Scientist: How does the starting design, a 64-residue minibinder, sit on its target, a DUF3945 domain-containing protein from Adhaeribacter?
The target sequence is MSFQIKDLPYSQFEQLGMSRKDVITMPAHELASLLEGRRTGLISLRIHLKEGMKPIEAQAKLSLTRNPDNTLSLGVHPILARPVNNIEANEEQWNKLLKGEAIVKNSKALNGSIEPHIHQLDKETNELLSARLSAIQIPNAIKDTVLSVDQKEQLKKGLPVEIVNKSTKEVNIVQIDLNEPRGYKITDANQFRQNPEVTMVKLEEPTLAVSSEKIKGVRR
The starting binder is MDINADTIYQKLQEIIRELGRLSPESKAIVKIMQAFLENGGSSDEEYQKEVLEVLKEIVKEIKQ

Predicted complex (target, then binder):
């Protein structure tokens, strides 16, 4: 998704204390994130509520959404005092969310249907992020490694998946991560494990029995 | 917790339920005001009351 600078809702930014100049001169990575339909990092805001009143100072992430009339609306995501369990997560699920892990839970979509959603806490704002699982697109390959059907299914369950680059032998862990612009994060397997006694994992390249025998496509 | 904190929390929950009826500009400002108040706001009680009064004016605007 890509937005254009000329279409930015400058009047809405003004309400948050950001002039047109402030918007177009924000750090390039923040502006790029915004224009690509992602959230910015935390930005400091000064909100003038009334003349003669001291402004509110806050930090928030910003985002854009497209309205039905093709104009853009500014979304604001301030730092919240505490996360709120508004999805009726059970104790185990909630504890996972508080640790920053993603969970998959059947929840009501905007159209009223019950379908799986992935949920994850934004630890910078304490906001509970949600996305319909059907809206998550899993790429066919990550770091030049084709994902098997089983690996894609594990990712959709919110589980970490190990990938091994056959050329470099590099081992990485992939997880869905709603805080990442691309929707997933990649962690070096050694860093991810952190615990030397974990294991005795068969780190040899699996003979072709573990995945599709050829690299040209993952089936299963 | 003082009596104003419980009242503020209840008022904020009411506003959350009504957010969809606000203009985009008002929605953004209300979300920031909500977060400010939930984070304890300011030790300046007079300023805290001013912020709450603006919030009440916005809520009143919704109900009209």
């Amino acid at each position: 998704m890509s937005f254009q600078i000329k279409d930015l809702p400058y009047s809405q930014f003004e309400q948050l204390g950001m002039s047109r100049k402030d918007v177009i001169t924000m750090p390039a990575h923040e502006l790029a994130s915004l224009l690509e339909g992602r959230r910015t990092g935390l930005i400091s805001l000064r909100i003038h509520l009334k003349e003669g009143m001291k402004p509110i100072e806050a930090q928030a992430k910003l985002s854009l959404t497209r309205n039905p009339d093709n104009t853009l609306s500014l979304g604001v995501h301030p730092i919240l005092a505490r996360p709120v369990n508004n999805i009726e997560a059970n104790e185990e699920q909630w504890n996972k969310l508080l640790k920053g892990e993603a969970i998959v839970k059947n929840s009501k979509a905007l159209n009223g249907s019950i379908e799986p959603h992935i949920h994850q806490l934004d630890k910078e704002t304490n906001e509970l992020l949600s996305a319909r699982l059907s809206a998550i697109q899993i790429p066919n390959a990550i770091k030049d490694t084709v994902l098997s059907v089983d690996q894609k299914e594990q990712l959709k369950k919110g589980l970490p998946v190990e990938i091994v680059n056959k050329s470099t032998k590099e081992v990485n862990i992939v997880q869905i991560d709603l805080n990442e612009p691309r929707g997933y994060k990649i962690t070096d397997a050694n860093q991810f494990r952190q615990n030397p006694e974990v294991t005795m994992v068969k780190l040899e390249e699996p003979t072709l029995a573990v995945s599709s025998e050829k690299i040209k496509g993952v089936r299963r | 917790m003082d009596i104003n904190a419980d009242t503020i929390y209840q008022k904020l929950q009411e506003i959350i339920r009504e957010l969809g009826r606000l203009s985009p500009e008002s929605k953004a400002i209300v979300k920031i005001m909500q977060a400010f108040l939930e984070n304890g706001g300011s030790s300046d009680e007079e300023y805290q009351k001013e912020v709450l009064e603006v919030l009440k004016e916005i809520v009143k605007e919704i109900k009209q």

Colleague: All structures and outcomes here are computed predictions, not measurements. The binder's second helix lays Ala28, Ile32 and Ala35 across target strand residues Ile47, Val76 and Pro78, while its Asn39 hydrogen-bonds to a target loop. From the third helix, Tyr47, Val51 and Val54 meet the target's stretch from Leu49 to Ile56.

Scientist: In the first round, where does p.Asn39Val land relative to the parent sequence, our best design so far?

Colleague: Below it, in the predictions. Binder Asn39 hydrogen-bonds to the backbone of target Ile79 and Ala81. Valine still touches Ala81, but its side chain cannot make those bonds, which probably explains the loss.

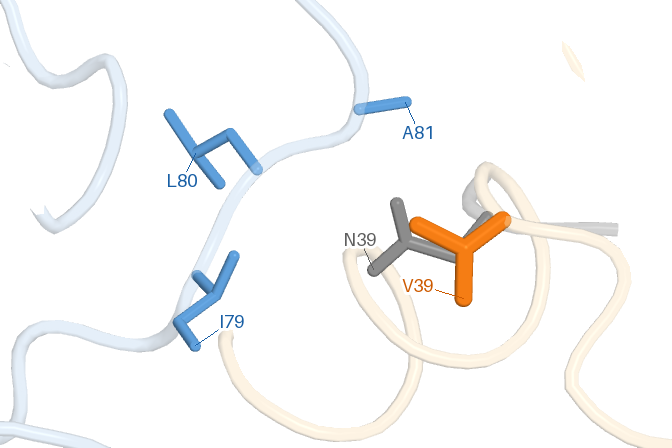
The p.Asn39Val edit beside target Ile79, Leu80 and Ala81, with the old side chain gray, the new one orange and target residues blue. In every panel, a dashed line is a polar contact in that particular model; the description keeps to bonds found in a majority of the models.

Scientist: Could p.Pro24Lys with p.Ile29Val give the binder a tighter hold?

Colleague: No, the predicted hold stays similar. Pro24, in a binder loop, only grazes the target, whereas lysine hydrogen-bonds to target Asn67 and Ser73. Val29 rests against target Gln15, which isoleucine only brushed. Exposed polar bonds compete with water, so they may add little.

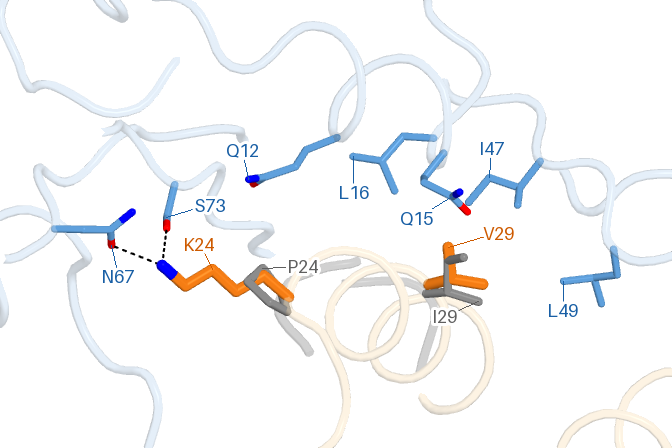
The p.Pro24Lys and p.Ile29Val edits near target Gln15, Ile47, Leu49, Asn67 and Ser73.

Scientist: Is p.Glu25Gly predicted to strengthen or weaken binding?

Colleague: Neither; predicted binding stays about the same. The binder's loop residue Glu25 lies against Gln12 and Gln15 on a target helix. Glycine gives up most of that contact, suggesting that this side chain contributes little here.

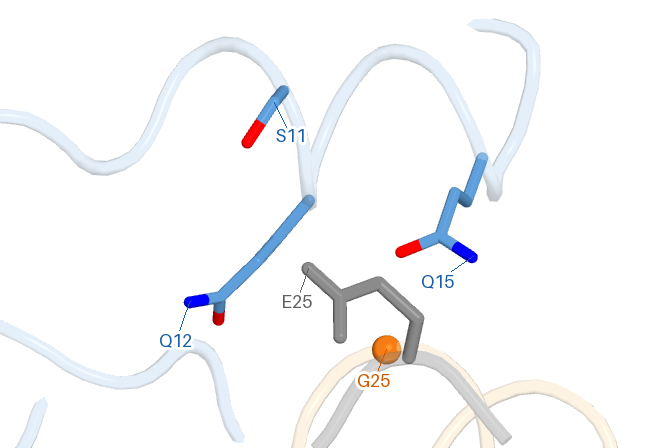
The p.Glu25Gly edit beside target Ser11, Gln12 and Gln15.

Scientist: What's your verdict on p.Met33Leu with p.Val51Pro: a help, a hindrance, or neither?

Colleague: A predicted hindrance. In the parent, Met33 touches target Leu49, and Val51 touches target Met53 and Ile56. The variant cannot be placed reliably, so its contacts are unknown. Proline could disrupt the binder's third helix, but the edits aren't tested separately.

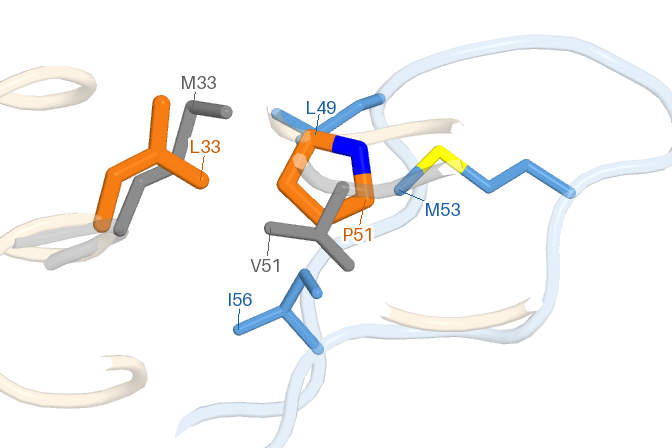
The p.Met33Leu and p.Val51Pro edits with target Leu49, Met53 and Ile56.

Scientist: Where does p.Pro24Lys with p.Met33Ile land?

Colleague: On par with the parent sequence, as modelled. Lys24 again bonds to target Asn67 and Ser73, and isoleucine preserves methionine's hydrophobic contact with target Leu49. The new bonds again bring no evident benefit.

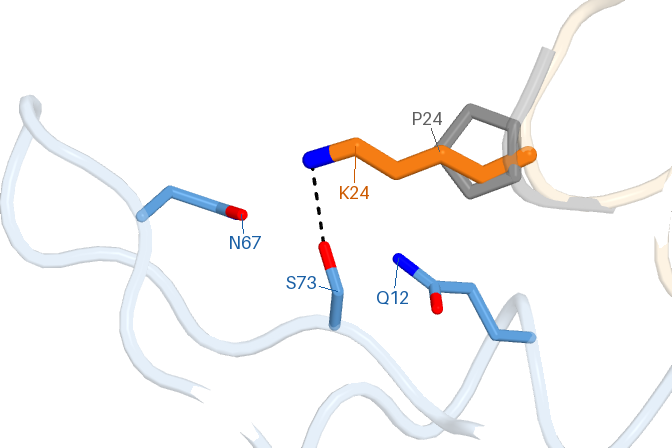
The p.Pro24Lys edit near target Gln12, Asn67 and Ser73.

Scientist: Could p.Glu25Asn tighten the hold?

Colleague: No, the computed hold is much the same. Asparagine meets target Gln12 and Gln15 as glutamate does, and binder Tyr9 picks up target Val84. As with glycine, the negative charge seems dispensable.

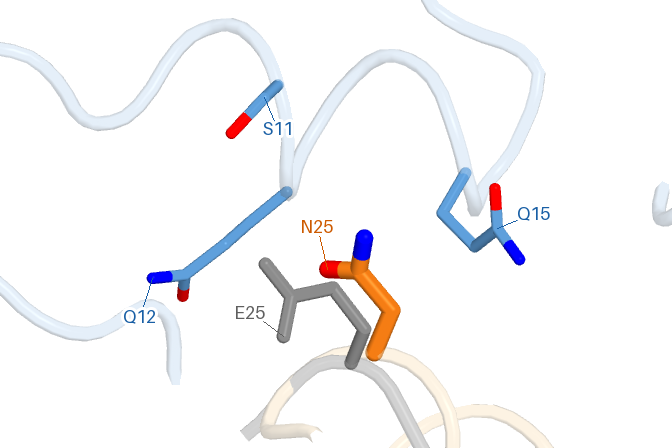
The p.Glu25Asn edit beside target Ser11, Gln12 and Gln15.

Scientist: Should p.Ala28Phe strengthen or weaken binding?

Colleague: It is predicted to weaken it. Ala28, early in the binder's second helix, touches target Val76. Phenylalanine also reaches target Gln12, Gln15, Leu16 and Leu74. Despite that wider contact, the ring may be too bulky for the helix to settle comfortably.

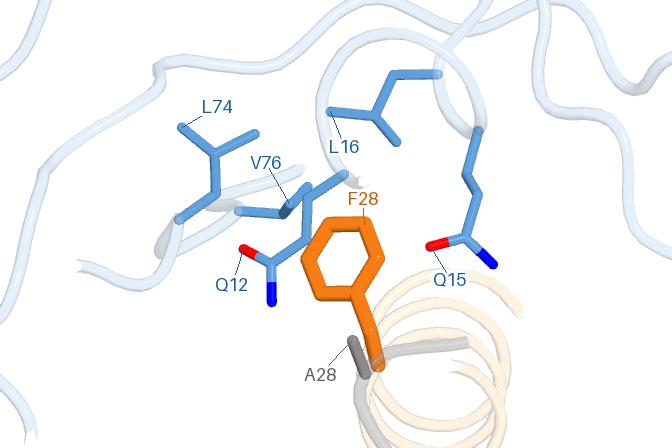
The p.Ala28Phe edit among target Gln12, Gln15, Leu16, Leu74 and Val76, with the old binder laid onto the new pose.

Scientist: And your verdict on p.Phe36Tyr?

Colleague: A help, by prediction, so it enters the parent sequence. Either ring, on the binder's second helix, lies against target Ile56. Tyrosine adds a hydroxyl, but no new hydrogen bond to the target appears, and the contacts don't explain the gain.

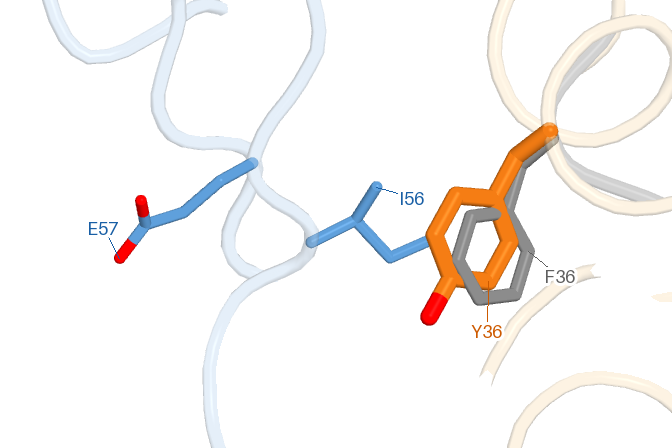
The p.Phe36Tyr edit beside target Ile56 and Glu57.

Scientist: Where does p.Ser43Gln land against that new parent?

Colleague: Level with it in the predictions. Neither serine nor glutamine in this binder loop keeps steady contact with the target, so the polar swap plausibly goes unnoticed.

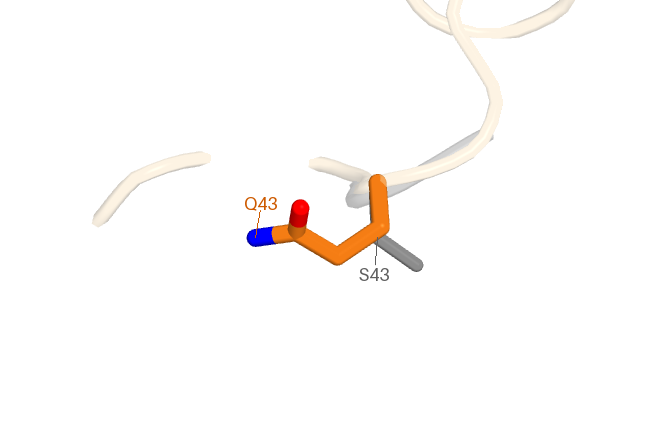
The p.Ser43Gln edit, with no target residue close enough to be drawn.

Scientist: Could p.Ile32Ser with p.Tyr47Glu give a tighter hold?

Colleague: No, the predicted hold is far looser. Binder Ile32 normally covers target Ile47 and Val76. Binder Tyr47 lies against target Met53 and Lys54 and hydrogen-bonds to the backbone from Lys54 to Ile56. No trustworthy arrangement emerges for the variant. Losing nonpolar bulk on both helices probably undermines the interface, though the blame can't be divided.

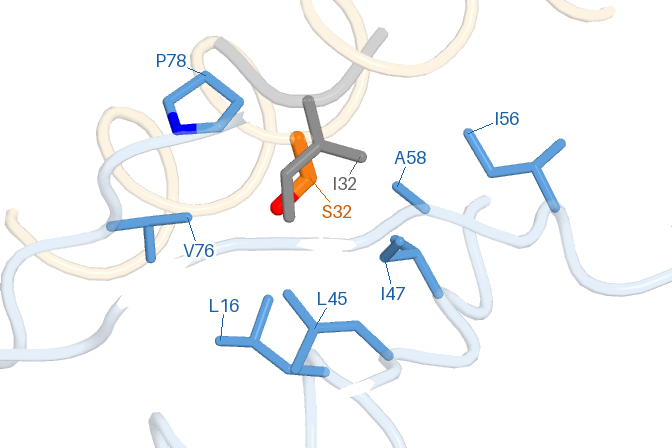
The p.Ile32Ser edit among target Leu45, Ile47, Ala58, Val76 and Pro78.

Scientist: Is p.Ala28Pro with p.Val51Ile expected to strengthen or weaken binding?

Colleague: The pair is predicted to strengthen it, and both edits carry forward. Pro28 keeps alanine's contact with target Val76 and adds Leu16. Ile51 keeps target Met53 but loses Ile56. Binder Ile32 gains target Ala58 and Pro78, while binder Lys31 and Tyr47 give up hydrogen bonds to the target backbone. Proline is compact and often tolerated near a helix's start, so snugger nonpolar packing may be responsible, but neither edit can take the credit alone.

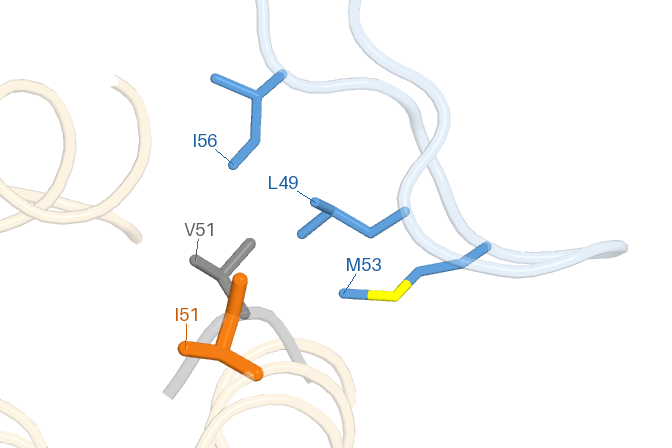
The p.Val51Ile edit near target Leu49, Met53 and Ile56.

Scientist: Is p.Asn39Ser a help, a hindrance, or neither?

Colleague: A hindrance, as computed. Serine only skims target Ala81, losing asparagine's bonds to the Ile79 and Ala81 backbone. Binder Lys31 and Tyr47 regain their bonds, but Ile32 loses its recent contacts. Polarity alone seems insufficient; serine is probably too short.

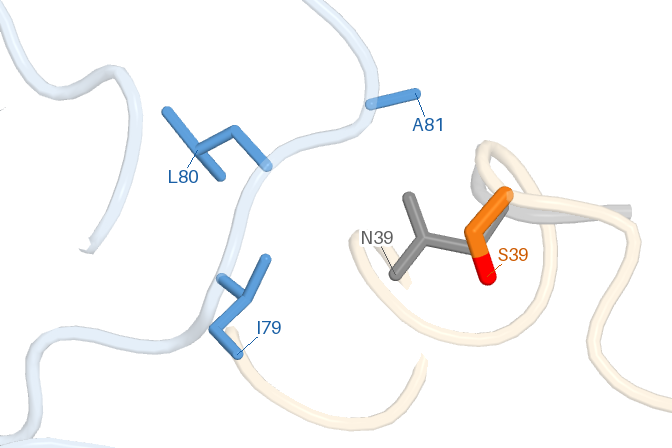
The p.Asn39Ser edit beside target Ile79, Leu80 and Ala81.

Scientist: Where does p.Ile58Lys land?

Colleague: Above the parent sequence in predicted binding, so it is kept. Ile58, on the binder's third helix, has no steady target contact, and lysine merely brushes target Leu49. Elsewhere, binder Glu25 gains backbone hydrogen bonds with target Gln12 and Gln15, and Pro28 reaches Gln12, though Ile32 loses target Pro78. The benefit may be indirect, through a shift in seating.

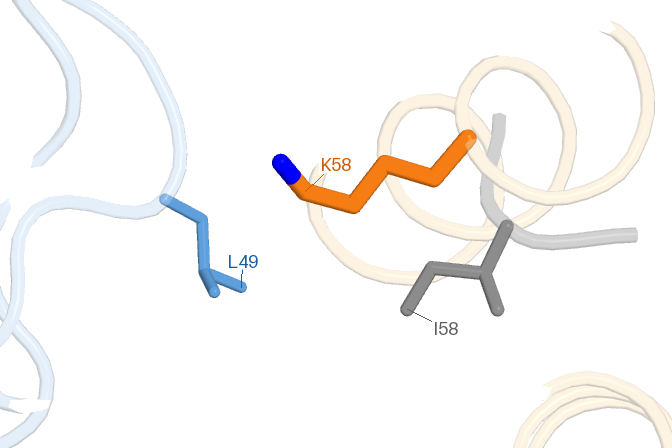
The p.Ile58Lys edit near target Leu49, with the old binder laid onto the new pose.

Scientist: Could p.Asn39Ile with p.Ser43Gln tighten the hold?

Colleague: No, the modelled hold is looser. Isoleucine touches target Ala81 but loses Leu80 and asparagine's bonds to the target backbone. Position 43 stays clear of the target, while binder Glu25 loses bonds to target Ser11 and Gln12.

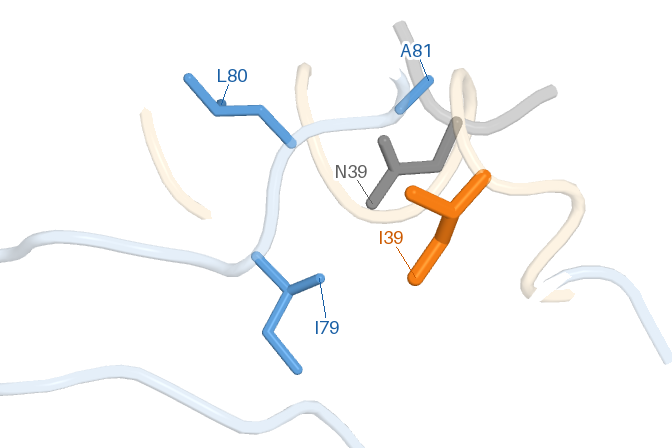
The p.Asn39Ile edit beside target Ile79, Leu80 and Ala81.

Scientist: Does p.Asn39Ile alone strengthen or weaken predicted binding?

Colleague: It weakens predicted binding. The same hydrogen bonds disappear, and a new contact between binder Ile32 and target Leu45 doesn't compensate. The edit at 39 is therefore enough to cause a drop without Gln43.

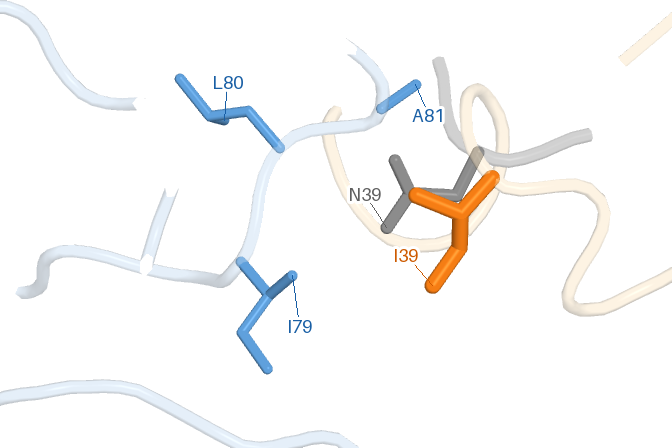
The p.Asn39Ile edit on its own, with target Ile79, Leu80 and Ala81.

Scientist: Which design comes out best overall?

Colleague: The one carrying p.Ala28Pro, p.Phe36Tyr, p.Val51Ile and p.Ile58Lys. It has a confidently modelled interface and is predicted to bind far better than the start.
Its sequence is MDINADTIYQKLQEIIRELGRLSPESKPIVKIMQAYLENGGSSDEEYQKEILEVLKEKVKEIKQ

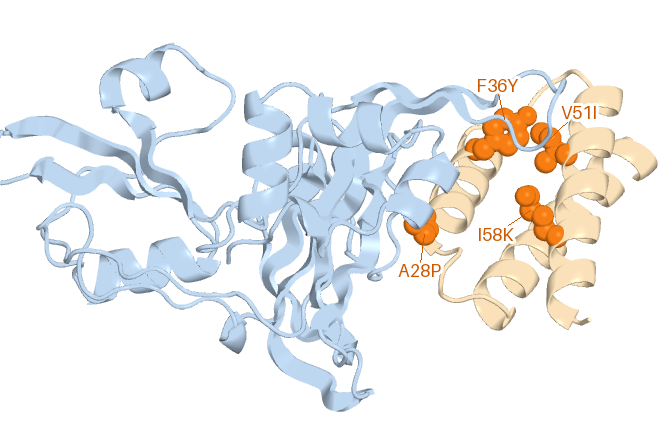
The whole final complex, with the target pale blue, the binder pale orange and side chains that differ from the start as orange spheres.

Scientist: So what does this target want from a binder?

Colleague: The predictions most clearly favor asparagine at binder position 39, bonding to the target backbone at Ile79 and Ala81; valine, serine and isoleucine all fall short. They also favor a nonpolar face on the second helix, with compact Pro28 and branched Ile32 over target Leu16, Ile47 and Val76. On the third helix, aromatic Tyr47 and nonpolar Ile51 and Val54 meet the target loop around Leu49 and Met53. Tyrosine at binder 36 and lysine at 58 help for less certain reasons, while 24, 25 and 43 tolerate the swaps tried.

They argue against a bulky ring at 28, against small or charged replacements at 32 and 47 together, and, tentatively, against proline at 51 within the helix. Extra contacts alone don't ensure a better prediction.